# Reading a binding site: an antibody Fv against an ABM domain protein

The most distinctive residue of this site is a small loop alanine just before a strand. It offers its backbone, which hydrogen-bonds to two residues of the binder's heavy chain. Around it lie prolines, methionines and a helix face of small residues.

The target is an ABM domain-containing protein from an unclassified member of the Chloroflexota. The binder is an antibody Fv: HC is its heavy-chain variable domain, LC its light-chain one. Each chain is numbered sequentially from its first residue. Structures and binding outcomes here are all predictions computed from modeled complexes, not measurements.

Target sequence: MPRIVVTAAVKDVEAWLKFKPELIAQMSAVASDGTSYVAMDGSNRVASTWDVPDMEAFQAAQTAASAEMAEAMERYGMIPPATVYIEK

Starting design: VH: QVQLKESGPGLVQPSQTLSLTCTVSGFSLTSYTVNWVRQATGRGLEWMGGVWIDGYTQYNSALKSRLTITRDTSKSQVFLKMHSLQSEDTATYYCAREGILGFLEYQYIDAWGQGTTVTVSS VL: DIQMTQSPASLSASLGETVTIECRASEDIYGYLAWYQQKPGKSPQLLIYNKNNLETGVPSRFSGSGSGTQYSLKINSLQSEDVASYFCQHALYQPVTFGGGTKLELK

Folding the sequences together gives this model.
């Protein structure tokens, strides 16, 4: 089962962290065990990790809701693009 | 409006170094990955390498020993240098932008340059 | 690296026919597959992304399908403007790679 890493820059790290429960809820259909990380150097770079039991379902959900996700991520203060890493 | 345009010599000699420039407009090189892809006449597309939004480069392993990709983000330009040209390097060379779907970076190409044809004379 | 194998290398069909082009990945790519159309003398253009999503402006007679390692491009009711070479590409992780291409011609 792949575990993914999502990395991005954000406008305000503390504000981004406050939206974690909403992000978990939005991802809940396709991903679980969401964990958030901040940069040790104090920069505006962040990461999250997720378990994705069905990567095809994740891809399909991401594609179907791409505009809605972009709006939500802008509200969370994420600076596009975000990068997705897959476990090898 | 997103555009990519390749420029460089049309004819080069064997063993010379190829230098190509891709000039982009309508987007920032710090926000999109740009690749070089080539196509010999009657052949498929060959990914040569790319430069990522942070400046990291990756190359096709078959070309890595003679290929360098660089960029100048302030001039909106990506460069390709490839030394030790052979007749097999005769191709149309494209620069190409990877897309973003919503918020996420993708590894597929949503904009292509018009291509520049390079002939390596024998 | 992920290798993409495309078949057939060329095919001829009549106007109005349905054609199918196949693409196989050397490992699971989870639907992260794109199709490109390259008309004669032109640059490639994105046709389908994420296996079955049509890029803006692409006619609905084009469709994509598949899962895992096996993917298909289907053209219903072939038109003369569909004469082109078609390429698949995986978009799962770098480096991206292309299939060898399929040249589609009219009979």
């Amino acid at each position: 089962m792949p575990r993914i890493v999502v990395t991005a820059a954000v406008k305000d790290v503390e504000a981004w962290l406050k939206f974690k429960p909403e992000l978990i809820a939005q991802m809940s259909a396709v991903a679980s065990d969401g964990t958030s990380y901040v940069a040790m150097d104090g920069s505006n770079r962040v990461a999250s990790t997720w378990d994705v039991p069905d990567m095809e379902a994740f891809q399909a959900a991401q594609t179907a809701a791409s505009a809605e996700m972009a709006e939500a991520m802008e509200r969370y203060g994420m600076i596009p693009p975000a990068t997705v890493y897959i476990e090898k | 409006q997103v555009q990519l345009k390749e420029s460089g010599p049309g004819l080069v000699q064997p063993s010379q170094t190829l230098s190509l420039t891709c000039t982009v407009s309508g987007f920032s090189l710090t926000s999109y990955t740009v690749n070089w892809v080539r196509q010999a006449t009657g052949r498929g597309l060959e990914w040569m390498g790319g430069v990522w939004i942070d400046g990291y480069t990756q190359y096709n392993s078959a070309l890595k020993s003679r290929l360098t990709i660089t960029r100048d983000t302030s001039k909106s330009q990506v460069f390709l240098k490839m030394h030790s040209l052979q007749s097999e390097d005769t191709a149309t060379y494209y620069c190409a932008r990877e897309g973003i779907l919503g918020f996420l970076e993708y590894q597929y190409i949503d904009a292509w340059g018009q291509g520049t044809t390079v002939t390596v004379s024998s | 690296d992920i290798q993409m194998t495309q078949s057939p290398a060329s095919l001829s069909a009549s106007l109005g026919e349905t054609v199918t082009i196949e693409c196989r990945a050397s490992e699971d790519i989870y639907g992260y597959l794109a199709w490109y159309q390259q008309k004669p003398g032109k640059s490639p253009q994105l046709l389908i992304y994420n296996k079955n999503n049509l890029e803006t402006g692409v006619p609905s007679r084009f469709s994509g399908s598949g899962s895992g390692t096996q993917y298909s491009l289907k053209i219903n009711s072939l038109q003369s403007e569909d004469v082109a070479s078609y390429f698949c590409q995986h978009a799962l992780y770098q480096p991206v790679t292309f299939g060898g291409g399929t040249k589609l011609e009219l009979k």

The alanine is target Ala82, bonded by HC Phe103 and HC Glu105. HC Phe103 also reaches target Ala70, Met73, Met78 and Pro80, while HC Ile53 and Ile100 rest on target Pro81. The light chain covers the helix around target Met55, Glu56, Gln59 and Thr63. Below, "the parent" is always the best design so far, beginning with this one.

## HC L101F with LC Y30F

HC Leu101 lies against target Thr63 and Ser66. LC Tyr30 covers target Met55, Glu56 and Ile86. Does changing both to Phe give this binder better affinity for the target than the parent has?

Prediction: No, poorer affinity; the parent stays. HC Phe101 has no steady target contact, and LC Phe30 loses Ile86. HC Glu105 also loses its hydrogen bond to target Thr83. The larger ring probably fits poorly where Leu sat, though the two changes are not separated.

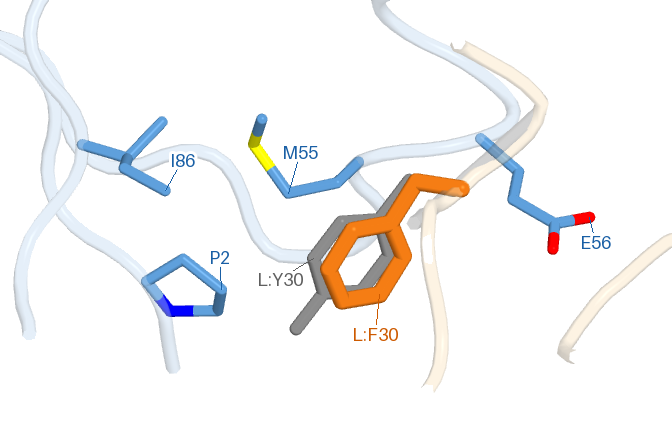
Close-up of LC Y30F near target Pro2, Met55, Glu56 and Ile86, with the old side chain gray, the new one orange and the target's residues blue. These views use one predicted model apiece and draw its polar contacts as dashes; the text counts only contacts that most of the models share.

## HC Q58D with HC L104V

HC Gln58 has no steady contact with the target. HC Leu104 touches target Gln62, Ala82 and Val84. Rank this variant against the parent: which is predicted to bind the target more strongly?

Prediction: The variant appears stronger and becomes the new parent. HC Asp58 still touches nothing, and HC Val104 only grazes its neighbors, now including target Pro81. LC Leu92 gains contact with target Ile86. These contacts don't clearly explain the gain, and neither change can claim it alone.

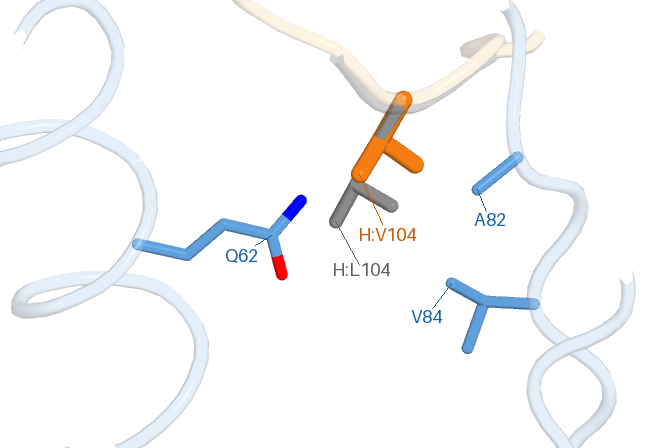
Close-up of HC L104V near target Gln62, Ala82 and Val84.

## LC Y93K

LC Tyr93 rests against target Lys88, at the light chain's edge of the site. Would the Y93K variant bind the target less well than the parent?

Prediction: Yes, less well; the parent is kept. LC Lys93 leaves Lys88 and leans on target Ile86 instead. LC Tyr30 loses Ile86, and the backbone of LC Gly31 loses its hydrogen bond to target Gln59. A likely reason is charge: a positive side chain is a poor partner for Lys88, which is also positive.

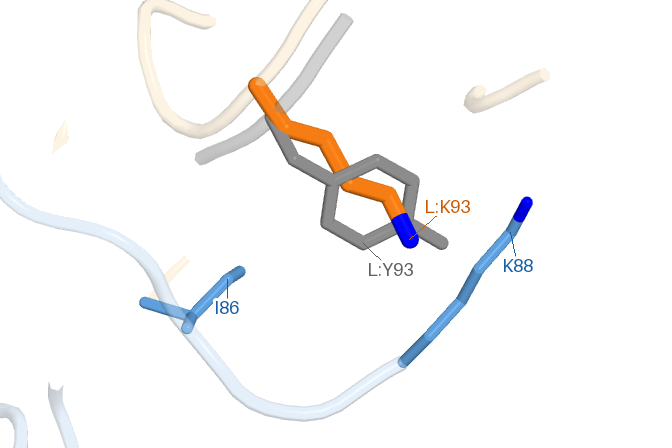
Close-up of LC Y93K near target Ile86 and Lys88.

## HC L101E and HC F103Y with LC Y30F

HC Leu101 sits on target Thr63 and Ser66. HC Phe103 fills the greasy patch formed by target Ala70, Met73, Met78, Ile79, Pro80 and Ala82. LC Tyr30 covers target Met55, Glu56 and Ile86. Describe how this variant binds the target compared with the parent.

Prediction: It binds much more weakly than the parent, which stays. HC Glu101 only brushes Thr63 and Ser66. HC Tyr103 keeps Ala70, Met73 and the backbone bond to Ala82, but loses its side-chain contact with Met78, Ile79, Pro80 and Ala82. LC Phe30 holds all of its old contacts. Added polarity and charge in the heavy-chain loop probably hurt, but the shares cannot be divided.

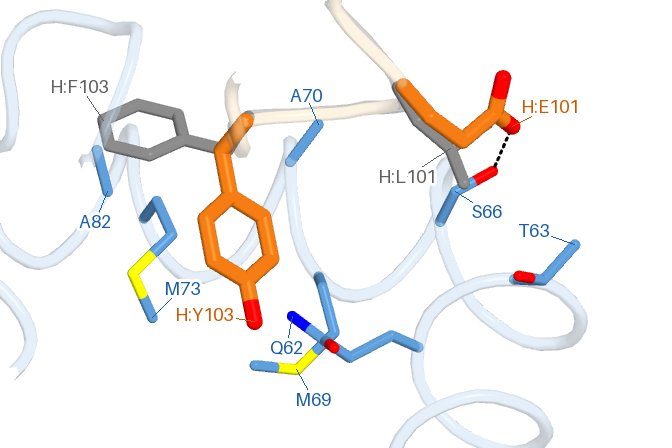
Close-up of HC F103Y and HC L101E near target Gln62, Thr63, Ser66, Met69, Ala70, Met73 and Ala82.

## HC I53L with LC N50R

HC Ile53 rests on target Pro81. LC Asn50 touches target Gln59 and hydrogen-bonds to Thr63. Does this pair of changes give better affinity for the target than the parent has?

Prediction: No, far poorer affinity, so the parent stays. Yet HC Leu53 still rests on Pro81, and LC Arg50 keeps its hydrogen bond while touching Gln59, Ala60 and Thr63. Elsewhere, HC Leu101 loses Ser66, HC Phe103 loses Met78 and LC Tyr30 loses Glu56, against a few new contacts. The contacts don't account for so large a drop, and the responsible change is unknown.

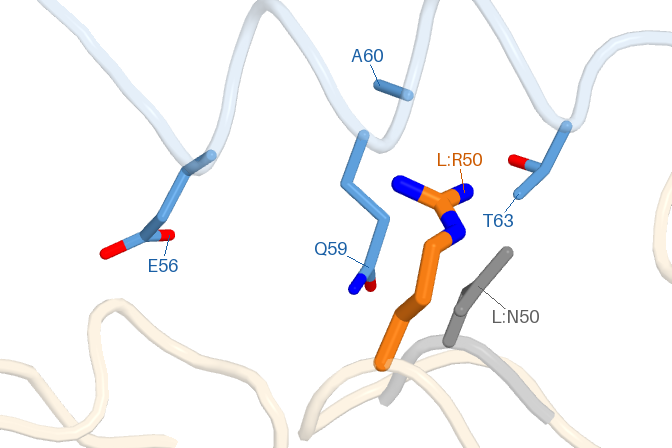
Close-up of LC N50R near target Glu56, Gln59, Ala60 and Thr63.

## LC A91S

LC Ala91 sits in the third light-chain loop, beside residues that meet the target, but has no steady contact itself. Rank A91S against the parent: which is predicted to bind the target more strongly?

Prediction: The variant appears stronger and becomes the new parent. LC Ser91 touches nothing on the target either. HC Tyr106 gains a hydrogen bond to target Gln62, while LC Gly31 loses its backbone bond to Gln59. Any benefit must be indirect, and the contacts don't show how it arises.

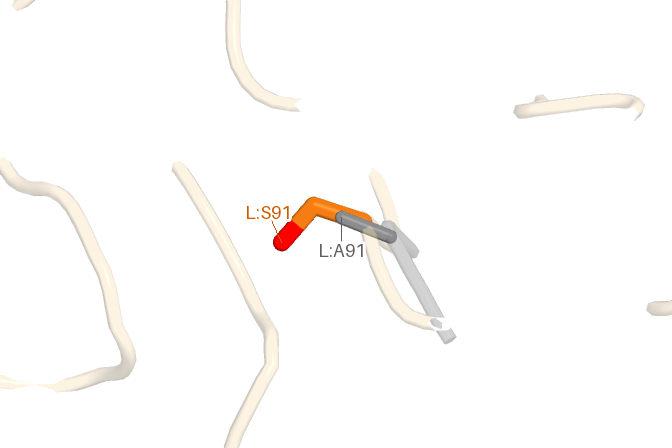
Close-up of LC A91S, with no target residue close enough to be drawn.

## HC L101I with HC G102E

HC Leu101 lies on target Thr63 and Ser66. HC Gly102 lightly meets target Ser66, Met69, Ala70 and Met73. Would this variant bind the target less well than the parent?

Prediction: Yes, less well; the parent is kept. HC Ile101 now just grazes Thr63, and HC Glu102 rests on target Ala65. HC Phe103 loses target Glu74, and LC Asp28 comes close to Glu56, which carries the same charge. A charged side chain probably suits this largely nonpolar stretch poorly, but the loss may equally come from Ile101.

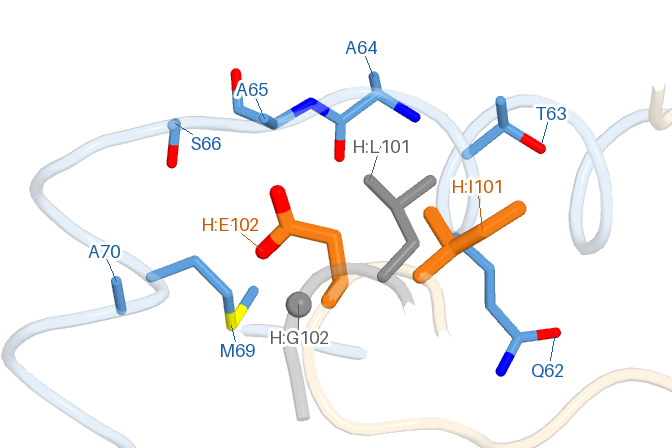
Close-up of HC G102E and HC L101I near target Gln62, Thr63, Ala64, Ala65, Ser66, Met69 and Ala70.

## HC G99A with LC N53F

HC Gly99 makes no steady target contact. LC Asn53 touches target Thr63. Describe how this variant binds the target compared with the parent.

Prediction: It binds more tightly than the parent and replaces it. LC Phe53 covers both Thr63 and target Ala64, and LC Tyr49 and Asn50 now touch Thr63 too. In exchange, HC Leu101 loses Thr63 and HC Tyr106 loses its hydrogen bond to Gln62. HC Ala99 still touches nothing. The larger aromatic surface of Phe53 is a plausible source of the gain, though G99A was not tested apart from it.

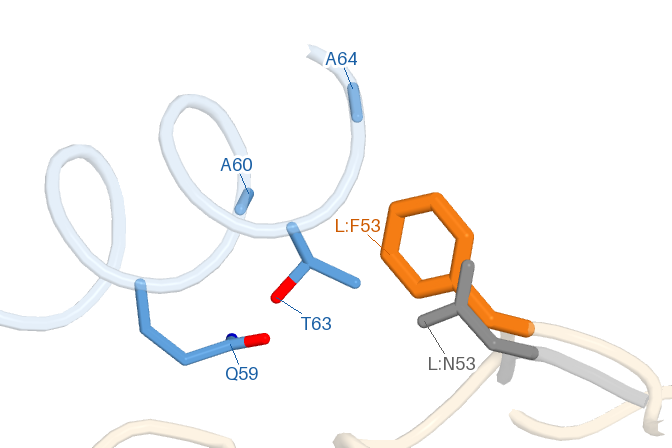
Close-up of LC N53F near target Gln59, Ala60, Thr63 and Ala64.

## HC E98P, HC E105Q and HC Y106Q

HC Glu98 has no steady target contact. HC Glu105 bonds backbone to backbone with target Ala82 and hydrogen-bonds to Thr83. HC Tyr106 lightly meets target Gln62 and Thr63. Do these three changes give better affinity for the target than the parent has?

Prediction: Yes, better affinity, and this variant becomes the parent. HC Gln105 keeps the Ala82 bond and rests on Pro81, but the Thr83 bond is gone. HC Pro98 and Gln106 have no steady contact. HC Leu101 regains Thr63, and HC Phe103 regains Met78. Those recovered nonpolar contacts may help, but the gain belongs to the three changes together.

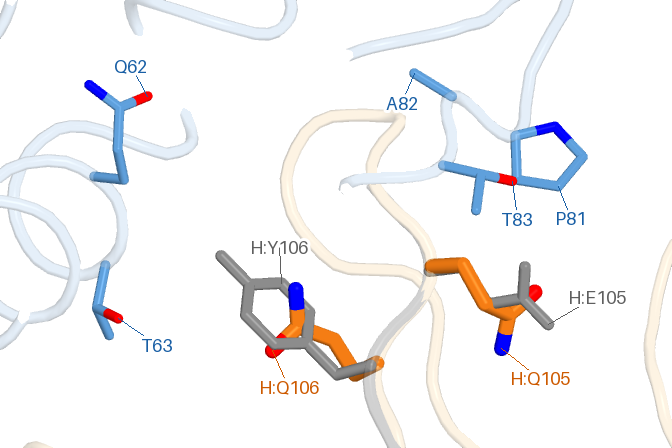
Close-up of HC E105Q and HC Y106Q near target Gln62, Thr63, Pro81, Ala82 and Thr83.

## LC Y30E

LC Tyr30 covers target Met55 and Glu56, and its backbone hydrogen-bonds to Gln59. Rank Y30E against the parent: which is predicted to bind the target more strongly?

Prediction: Neither; they look about equivalent, and the parent is kept. LC Glu30 still touches Met55 and Glu56, and its side chain hydrogen-bonds to the backbone of Glu56. It also sits near the like charges of target Asp54 and Glu56. The new bond may offset that repulsion.

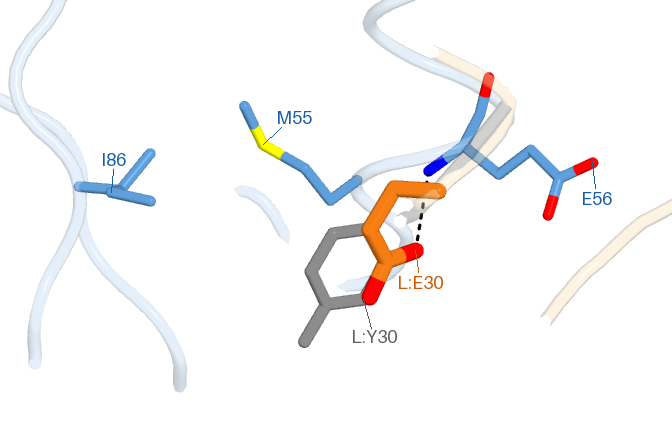
Close-up of LC Y30E near target Met55, Glu56 and Ile86.

## LC L92P

LC Leu92 rests against target Ile86, one nonpolar side chain on another. Would the L92P variant bind the target less well than the parent?

Prediction: Yes, far less well; the parent stays. LC Pro92 hardly meets Ile86, and no other contact changes notably. Lost nonpolar contact is the likely reason, and as the only change made, L92P carries the whole predicted loss.

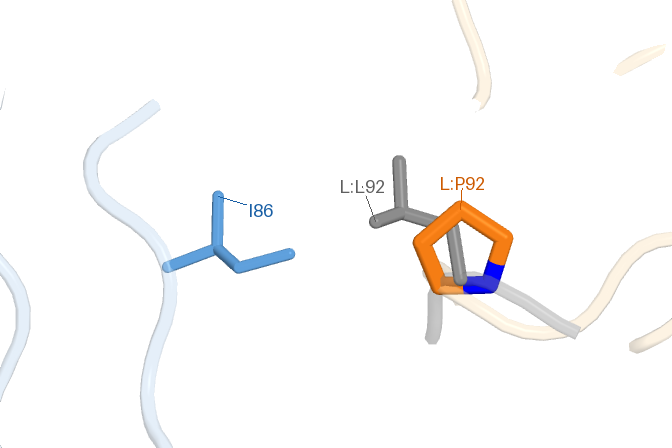
Close-up of LC L92P near target Ile86.

## HC Q105M with LC G31D

HC Gln105 rests on target Pro81 and bonds through its backbone to Ala82. LC Gly31 lightly meets target Glu56 and Gln59. Describe how this variant binds the target compared with the parent.

Prediction: It binds more weakly than the parent, which is kept. HC Met105 preserves both contacts. LC Asp31 sits against Glu56, and LC Lys51 loses its salt bridge to that same residue. LC Tyr30 and Asn50 each lose a contact as well. Repulsion between two acids is the likelier cause, though Q105M is not cleared.

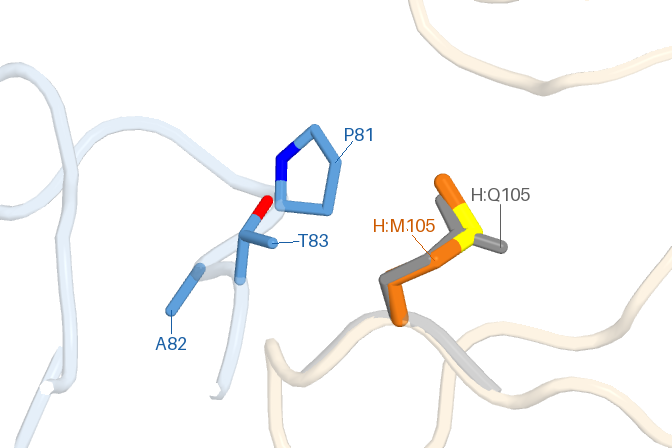
Close-up of HC Q105M near target Pro81, Ala82 and Thr83.

## HC L101K with HC F103E

HC Leu101 lies on target Thr63 and Ser66. HC Phe103 covers target Ala70, Met73, Glu74, Met78 and Pro80, and bonds through its backbone to Ala82. Does this pair of changes give better affinity for the target than the parent has?

Prediction: No, far poorer affinity; the parent stays. HC Lys101 keeps only Ser66. HC Glu103 retains the backbone bond and Ala70, Met73 and Pro80, but loses Glu74 and Met78. Charge placed in a mostly nonpolar patch is the probable reason, with the two shares unresolved.

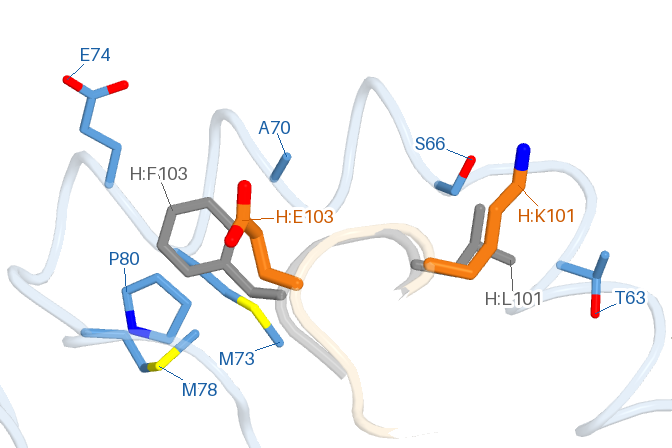
Close-up of HC F103E and HC L101K near target Thr63, Ser66, Ala70, Met73, Glu74, Met78 and Pro80.

## LC Y30T with LC Y49S

LC Tyr30 covers target Met55 and Glu56, with its backbone bonded to Gln59. LC Tyr49, a framework residue, touches target Thr63. Rank this variant against the parent: which is predicted to bind the target more strongly?

Prediction: The parent binds more strongly and is kept. LC Thr30 holds only Met55, and LC Ser49 has no steady contact. LC Phe53 loses Ala64, while LC Tyr32 gains Met55. Two smaller side chains probably cover too little of the helix.

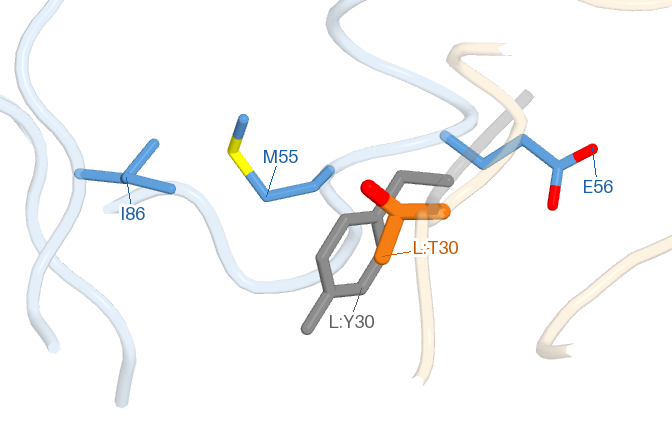
Close-up of LC Y30T near target Met55, Glu56 and Ile86.

## HC G102A with LC Y30T

HC Gly102 lightly meets target Ser66, Met69, Ala70 and Met73. LC Tyr30 covers Met55 and Glu56, its backbone bonded to Gln59. Would this variant bind the target less well than the parent?

Prediction: No, about as well, so the parent stays. HC Ala102 rests more firmly on Ser66, Met69 and Ala70. LC Thr30 keeps Met55 and Glu56 but loses the backbone bond, and LC Tyr32 gains Met55. The small nonpolar gain at 102 may balance the loss at 30.

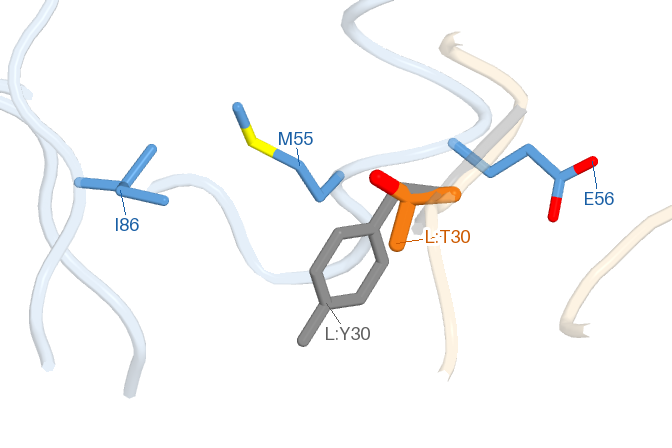
Close-up of LC Y30T near target Met55, Glu56 and Ile86.

## The best design

The last parent is the overall best, predicted to bind far better than the start. It carries HC Q58D, E98P, G99A, L104V, E105Q and Y106Q, with LC N53F and A91S.

Final design: VH: QVQLKESGPGLVQPSQTLSLTCTVSGFSLTSYTVNWVRQATGRGLEWMGGVWIDGYTDYNSALKSRLTITRDTSKSQVFLKMHSLQSEDTATYYCARPAILGFVQQQYIDAWGQGTTVTVSS VL: DIQMTQSPASLSASLGETVTIECRASEDIYGYLAWYQQKPGKSPQLLIYNKNFLETGVPSRFSGSGSGTQYSLKINSLQSEDVASYFCQHSLYQPVTFGGGTKLELK

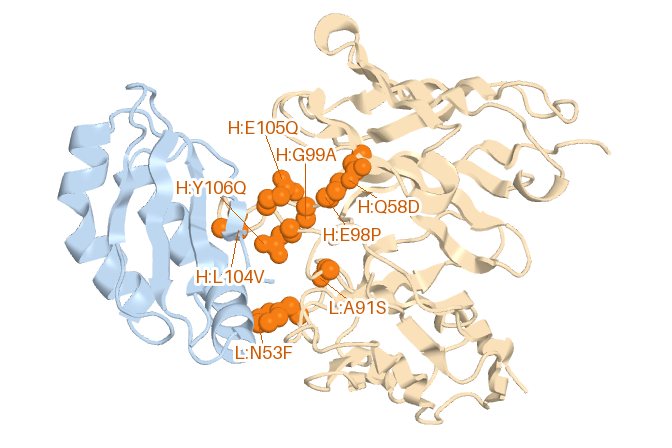
The whole final complex, target pale blue and binder pale orange, with the side chains that differ from the start as orange spheres.

## What this target wants from a binder

The predictions favor a nonpolar heavy-chain loop set against target Ala70, Met73, Met78 and Pro80. Phe at HC 103 is the anchor: both variants that replace it, with Tyr or Glu, fall far behind, though each also changes HC 101. There, Leu is the safest choice, since Phe, Glu, Ile and Lys all appear only in weaker variants, always with other changes. At HC 102, Ala is tolerated beside LC Y30T, while Glu appears in a losing pair. HC 105 suits Gln, whose backbone bond to Ala82 is worth keeping. HC Ile53 and Ile100 cover Pro81, but neither is tested alone.

On the light chain, the clearest lessons come from single changes: keep nonpolar Leu at 92 for Ile86, and aromatic Tyr at 93 beside Lys88. Phe at 53 is favored over the helix at Thr63 and Ala64, with some doubt because G99A came with it. Tyr at 49 and Asn at 50 are best left alone. LC 30 is forgiving, since Glu there is predicted to match Tyr.

What to avoid is charge in the nonpolar patch, a positive side chain at LC 93 and, more tentatively, an acid at LC 31 near Glu56. More contact is no guarantee either: the variant with LC Arg50 touches more of the helix there, yet is predicted to bind far less well.